# Nanobody design against a bacterial response regulatory domain-containing protein

Target sequence: MAKVLLVESDEGTRYLYKVAITFQRIDVEEAENLGQAIELLKRDKYDLVLFDIMTEDFDNLNIFDELKKAKDGIPVVIVSDLKNSSAMKHASILGACDYLVKSENTIGDIIKRVRSIVDDKAKA

Starting nanobody, numbered sequentially like the target: QVQLVETGGGLVQTGGSLRLSCKASGRSISNYAMGWFRQAPGKERDFVAKISPSGNLITYADSVKGRFTISRDNASNMVYLLMNNLKPEDTAVYYCAAARYGFFGLEEEEDADYWGQGTQVTVSS

Computed backbone of the complex, before any changes:
């Protein structure tokens, strides 16, 4: 069964994501912030990282560096309220798999993308 | 299996424009990072542009920034490269490429999982 690391600081939003992910029969581990996410990544294996970056700044490059150092790579999908070229350019430079804007994507849209990536990875 | 077929190449004068198309079949490209590479005679296959599955992340090689535009249409399984203000040094065989994960690049030849057969672009002075 696929396992997703969900990084989301807002408790309500984190719950909604968890329910949606679990409904798709995907295991989910939750992190409230980047510090927790880094600890979890060091202790367990994940098929995808779903980062909802709201109040954490994009200047925290360590998480992407840690993911880049892994030979197998973990797909990282960024979710954000920010719809600007600077944020998207930073995500591209850091090598994120994709960037989804929350105002343009429902939770269902986001989880559909997560399911699709996880399914494609499993076929590899 | 993903099969990629490029079209739209040809002969064009300096300063002209071309639009390349890449039709994917066998599998939807909606989860793939897609890109364009080019190979001039006697040279290695070089990165041109890449686009993430959603279309929100785009990277260009420095030599084509401001002149080329990559785009995709996941519903029709198509990828495009609009090439404006073409120069003789843009002369090359252009290849469409696909990679399952966009995180680790699609900027080096070995990063791609699938390749098209290529289409020739020739820019005359």
């Amino acid at each position: 069964m696929a396992k997703v690391l969900l990084v989301e600081s807002d408790e309500g939003t984190r719950y909604l994501y968890k329910v949606a992910i679990t409904f798709q029969r995907i295991d989910v581990e939750e992190a409230e912030n980047l510090g927790q996410a880094i600890e979890l990544l060091k202790r367990d294996k994940y098929d995808l990282v779903l980062f909802d970056i709201m109040t954490e700044d994009f200047d925290n490059l360590n998480i992407f560096d840690e993911l880049k150092k892994a030979k197998d790579g973990i797909p990282v999908v960024i979710v954000s309220d920010l719809k600007n070229s600077s944020a998207m350019k930073h995500a591209s430079i850091l090598g994120a798999c994709d960037y989804l804007v929350k105002s343009e994507n429902t939770i269902g849209d986001i989880i559909k993308r997560v399911r699709s990536i996880v399914d494609d990875k499993a076929k590899a | 299996q993903v099969q990629l077929v490029e079209t739209g190449g040809g002969l064009v004068q300096t300063g002209g424009s071309l639009r390349l198309s890449c039709k994917a079949s066998g599998r939807s490209i909606s989860n793939y990072a897609m890109g364009w590479f080019r190979q001039a005679p006697g040279k290695e296959r070089d990165f041109v542009a890449k686009i993430s599955p959603s279309g929100n992340l785009i990277t260009y090689a420095d030599s084509v920034k401001g002149r080329f535009t990559i785009s995709r249409d996941n519903a029709s399984n198509m990828v495009y490269l609009l090439m404006n203000n073409l120069k003789p040094e843009d002369t090359a065989v252009y290849y469409c490429a696909a990679a399952r994960y966009g995180f680790f690049g699609l900027e080096e030849e070995e990063d791609a999982d699938y390749w098209g057969q290529g289409t020739q672009v020739t820019v005359s002075s």

All structures and binding effects described here are computed predictions, not laboratory measurements.

## Design 1: R27→H + S52→V + F103→L

Incorporating R27→H + S52→V + F103→L is predicted to leave affinity about the same. In CDR1, H27 loses arginine's salt bridge to target D120. In CDR2, V52 gives up a hydrogen bond to target D98 but rests against C97 and D98. CDR3 position 103 loses only glancing contacts. Either the polar links are dispensable or the new packing offsets them. The starting nanobody remains the working design.

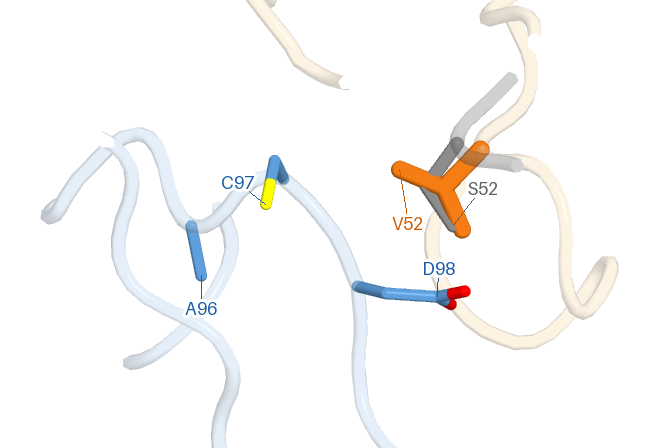
S52→V beside target A96, C97 and D98, with the old side chain gray, the new one orange and target residues blue. Dashes in these pictures mark polar contacts in a single prediction; a bond that most other predictions lack is treated as absent in the text.

## Design 2: S54→Y + L57→I

The binder with S54→Y + L57→I is a far weaker predicted hit than the working design. In CDR2, S54 hydrogen-bonds to target D98 and the Y99 backbone, while binder L57 lies against target M88, A96, D98 and Y99. The mutant has no reliable pose. Tyrosine may crowd the serine's site, or isoleucine's branching may fit poorly.

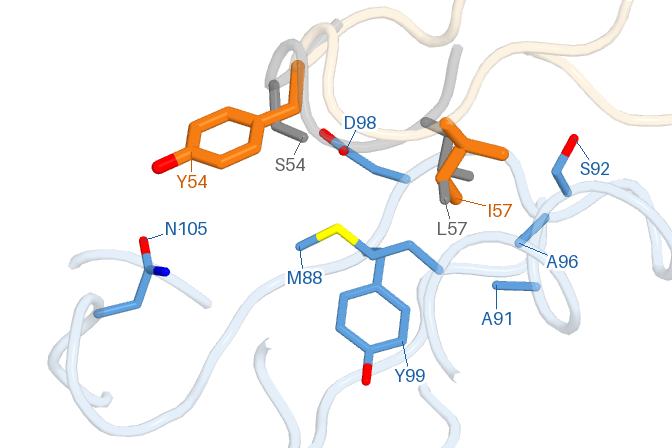
S54→Y + L57→I near target M88, A96, D98 and Y99.

## Design 3: R27→Y + S30→N + S54→H

R27→Y + S30→N + S54→H is expected to weaken binding sharply. It removes the R27 salt bridge and the S54 hydroxyl, and alters binder position 30, whose backbone bonds to target R113. The mutant cannot be placed confidently, but suspicion falls on S54, also replaced in design 2.

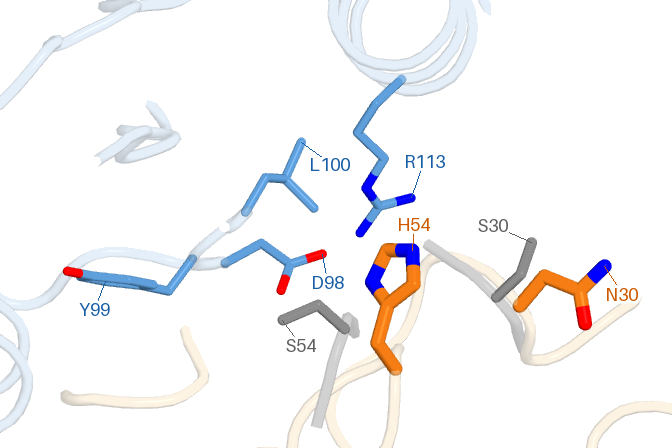
S30→N + S54→H near target D98, Y99 and R113.

## Design 4: E108→R

The thing to know about E108→R is that it strengthens the modelled interaction. Neither side chain at this CDR3 position makes steady contact, and binder Y101 loses its packing against target P75, so the contacts do not explain the gain. The charge reversal may act at longer range. R108 enters the working design.

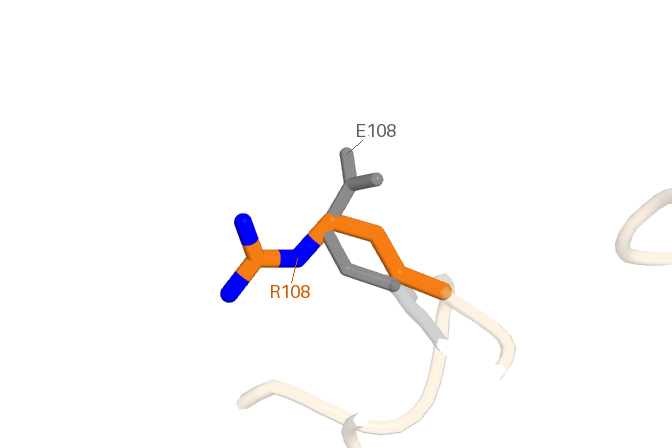
E108→R, with no target residue close enough to draw.

## Design 5: N31→S + N56→M

Introduced into this binder, N31→S + N56→M is a predicted setback. In CDR1, S31 preserves the hydrogen bond to target S116. In CDR2, M56 trades contact with target M88 and a bond to the Y99 backbone for packing against K83 and Y99. Losing asparagine's hydrogen-bonding amide is the likelier cost.

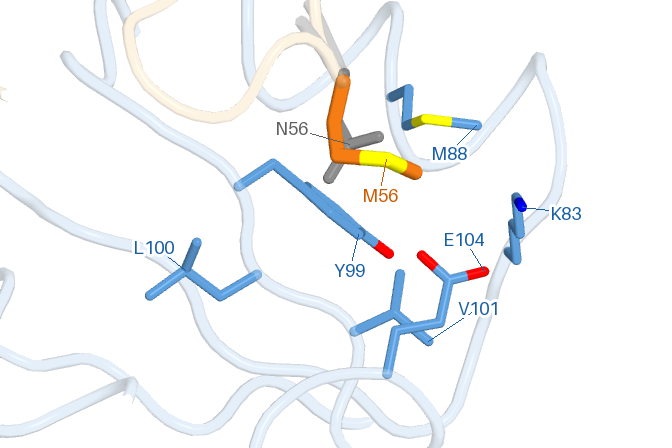
N56→M among target K83, M88 and Y99.

## Design 6: S54→G + G102→S

If S54→G + G102→S is engineered into this binder, the target is predicted to find it a far looser partner. G54 loses serine's hydrogen bonds and only grazes target D98. Binder S52 also loses its bond to that aspartate, and binder N56 and L57 shed some packing. In CDR3, S102 brushes target C97 just as glycine does, so the disturbed CDR2 seems responsible.

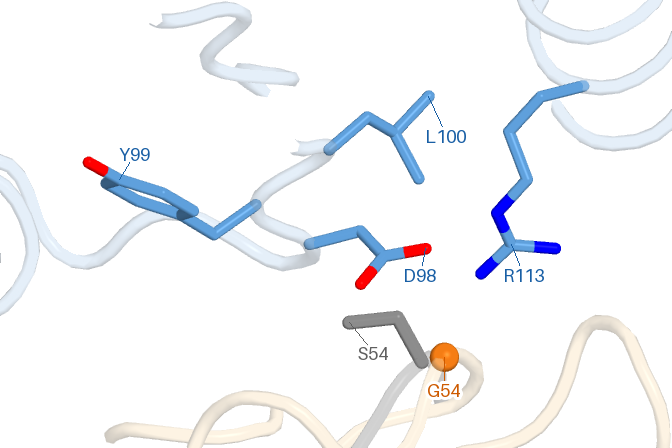
S54→G beside target D98, Y99 and L100.

## Design 7: N31→S + S54→G + L57→Y

Incorporating N31→S + S54→G + L57→Y is predicted to reduce affinity greatly, and no dependable pose emerges. The hydroxyl facing target D98 is missing again, and tyrosine may be too large for leucine's place against target M88 and A96.

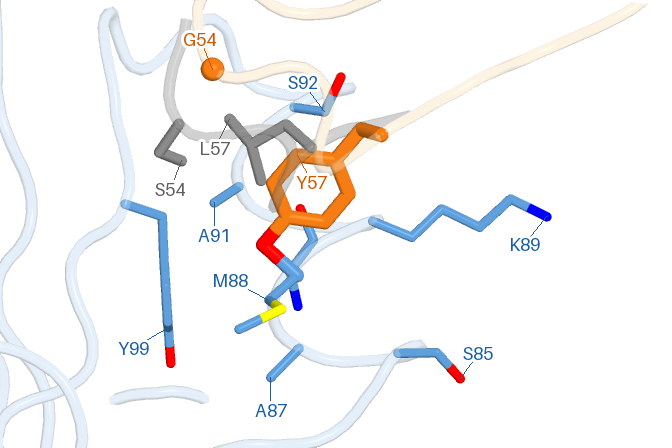
S54→G + L57→Y near target M88, A91, S92 and Y99.

## Design 8: S52→N + S54→Y

The binder with S52→N + S54→Y is modelled as a much weaker hit than the working design. Both serines hydrogen-bond to target D98. The new pose is uncertain, but larger side chains plausibly cannot fit around that carboxylate.

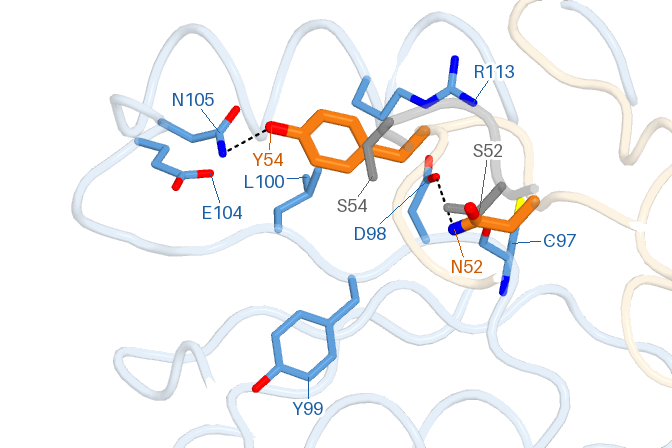
S52→N + S54→Y around target C97, D98 and Y99.

## Design 9: S54→N + Y101→F + F104→I

S54→N + Y101→F + F104→I is expected to weaken binding severely. In the working design, CDR3 residues Y101 and F104 touch target I117 and G95, respectively. Without a trustworthy mutant pose the cause is unclear, though even a polar amide may be unable to reproduce the bonds of binder S54.

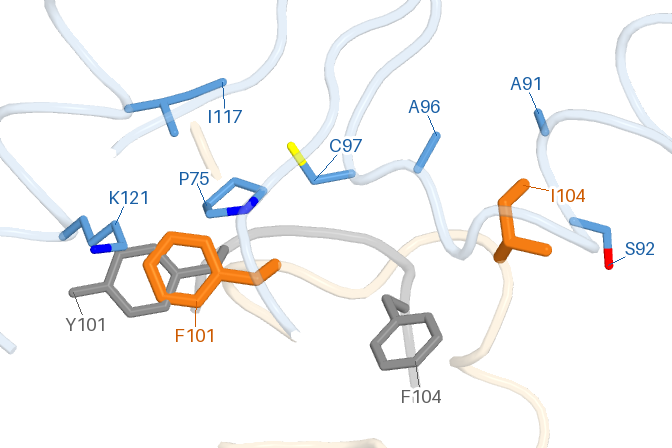
Y101→F + F104→I near target P75, A96, C97 and I117.

## Design 10: Y32→A + A33→I

The thing to know about Y32→A + A33→I is that it strengthens the predicted interaction. Neither original CDR1 residue makes steady contact. A32 makes none either, but I33 reaches target C97, whose largely nonpolar side chain suits isoleucine. That packing may explain the gain, although removing the tyrosine could contribute. Both mutations are carried forward.

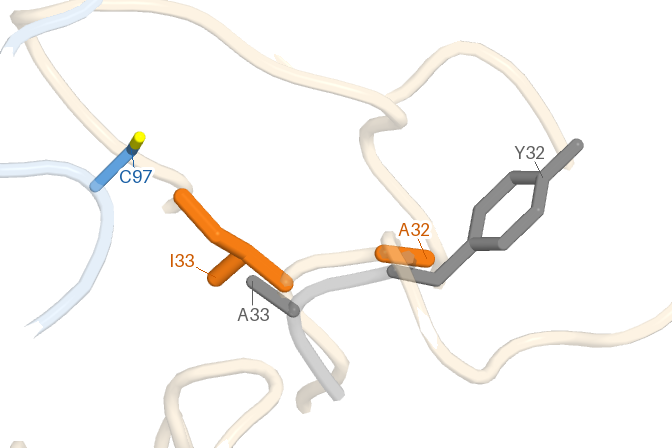
Y32→A + A33→I with target C97.

## Design 11: N31→H + S52→N

Introduced into the working design, N31→H + S52→N is a large setback for computed binding. H31 still touches target S116 but loses the hydrogen bonds to it and R113. Binder N52 keeps a bond to target D98 but no longer packs against it. Either loss could matter.

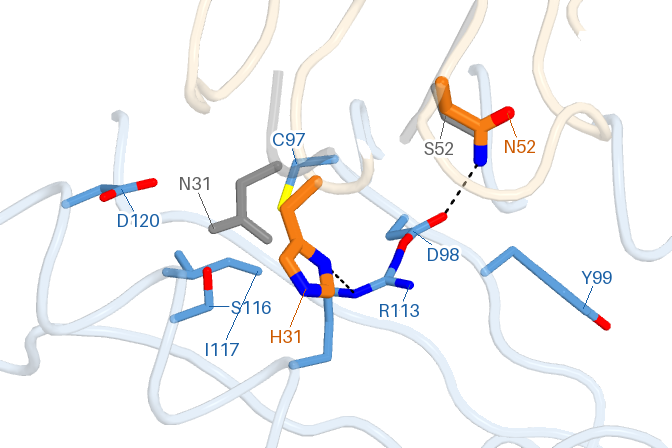
N31→H + S52→N near target D98, R113 and S116.

## Design 12: A32→H + G102→I + F104→R

With A32→H + G102→I + F104→R engineered in, the target is expected to find this binder a far tighter partner. Where glycine makes only fleeting contact, I102 settles against target C97 and I117. The pose shifts, bringing binder F103 onto target P75, D120 and K121, while the N31 bond to target S116 and some packing around target D98 disappear.

Binder H32 makes no steady contact and R104 merely skims target A124, so the added nonpolar packing at positions 102 and 103 is the likeliest explanation. All three mutations join the working design.

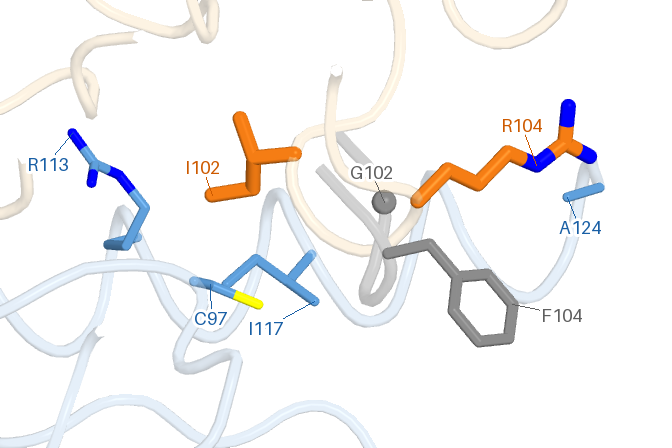
G102→I + F104→R near target C97, I117 and A124, with the old binder laid onto the new pose.

## Design 13: S52→K + I58→W + F103→Y

Incorporating S52→K + I58→W + F103→Y is predicted to cut affinity steeply. Despite its positive charge, K52 leaves target D98, bonding to the A96 backbone and touching C97. The backbone of binder W58 gains a bond to target S92. Binder Y103 keeps target P75 and K121 but loses I117, D120 and A124. The new bonds apparently cannot offset these losses.

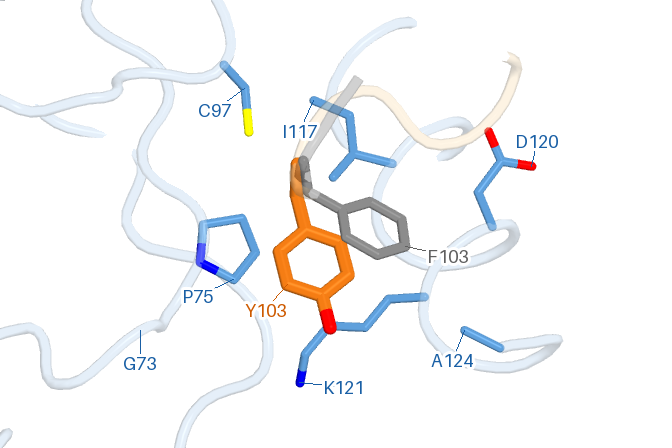
F103→Y among target P75, I117, D120, K121 and A124.

## Design 14: P53→K + N56→M + Y101→N

The binder with P53→K + N56→M + Y101→N is a far weaker predicted hit, with no convincing pose. P53 lies against target R113, which might repel a lysine. The other mutations remove the amide bonded to the target's Y99 backbone and the ring resting on its D120.

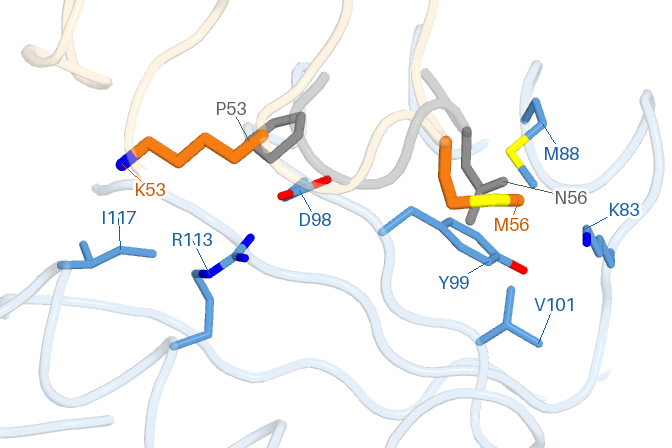
P53→K + N56→M near target M88, Y99 and R113.

## Design 15: R100→Q + I102→G

R100→Q + I102→G is expected to weaken binding greatly. CDR3 position 100 makes only marginal contact either way, whereas G102 forfeits isoleucine's packing against target C97 and I117. The pose shifts, and binder F103 loses target D120. This supports a major role for I102 without isolating it.

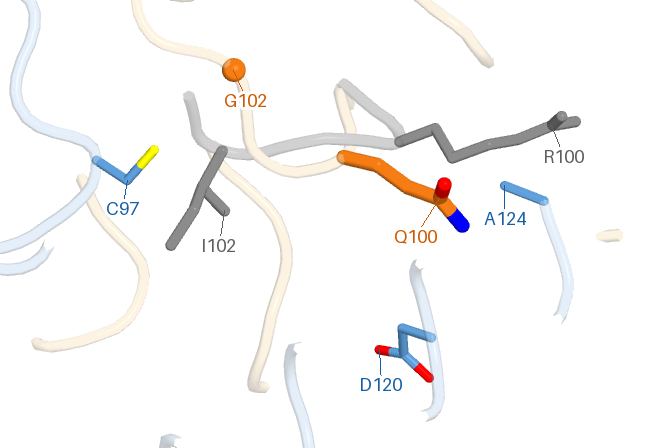
R100→Q + I102→G near target C97, D120 and A124, with the old binder laid onto the new pose.

## Y32→H + A33→I + G102→I + F104→R + E108→R

Design 12 is the best overall, with a confidently modelled interface and far better predicted binding than the start.

Final sequence: QVQLVETGGGLVQTGGSLRLSCKASGRSISNHIMGWFRQAPGKERDFVAKISPSGNLITYADSVKGRFTISRDNASNMVYLLMNNLKPEDTAVYYCAAARYIFRGLEREEDADYWGQGTQVTVSS

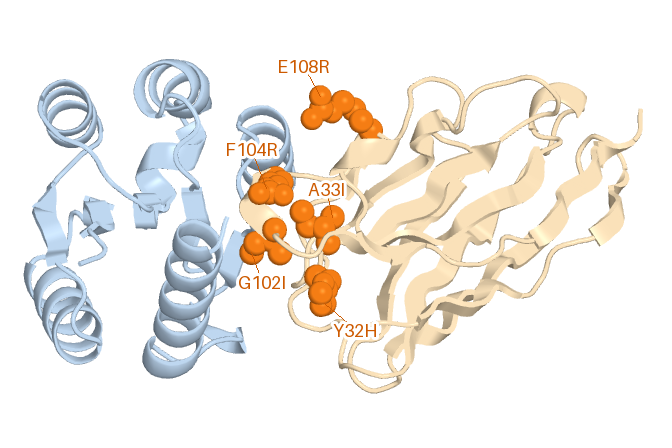
The final complex, with the target pale blue, the binder pale orange and side chains that differ from the start as orange spheres.

The predictions favor a polar CDR2 anchor flanked by nonpolar packing. Small serines at binder positions 52 and 54 bond to target D98, and binder S54 and N56 bond to the target's Y99 strand backbone. Binder P53 meets target R113, and L57 covers the patch around target M88 and A96.

Elsewhere they favor isoleucine at binder positions 33 and 102, against target C97, and phenylalanine at 103, between target P75 and the helix carrying I117 and K121. Arginine is preferred to glutamate at 108, the only mutation tested alone.

Above all, they argue against replacing S54: every design that does so fares far worse, though each carries other mutations. With the same caveat, they disfavor asparagine or lysine at 52, where valine appears tolerated, methionine at 56 and a return to glycine at 102.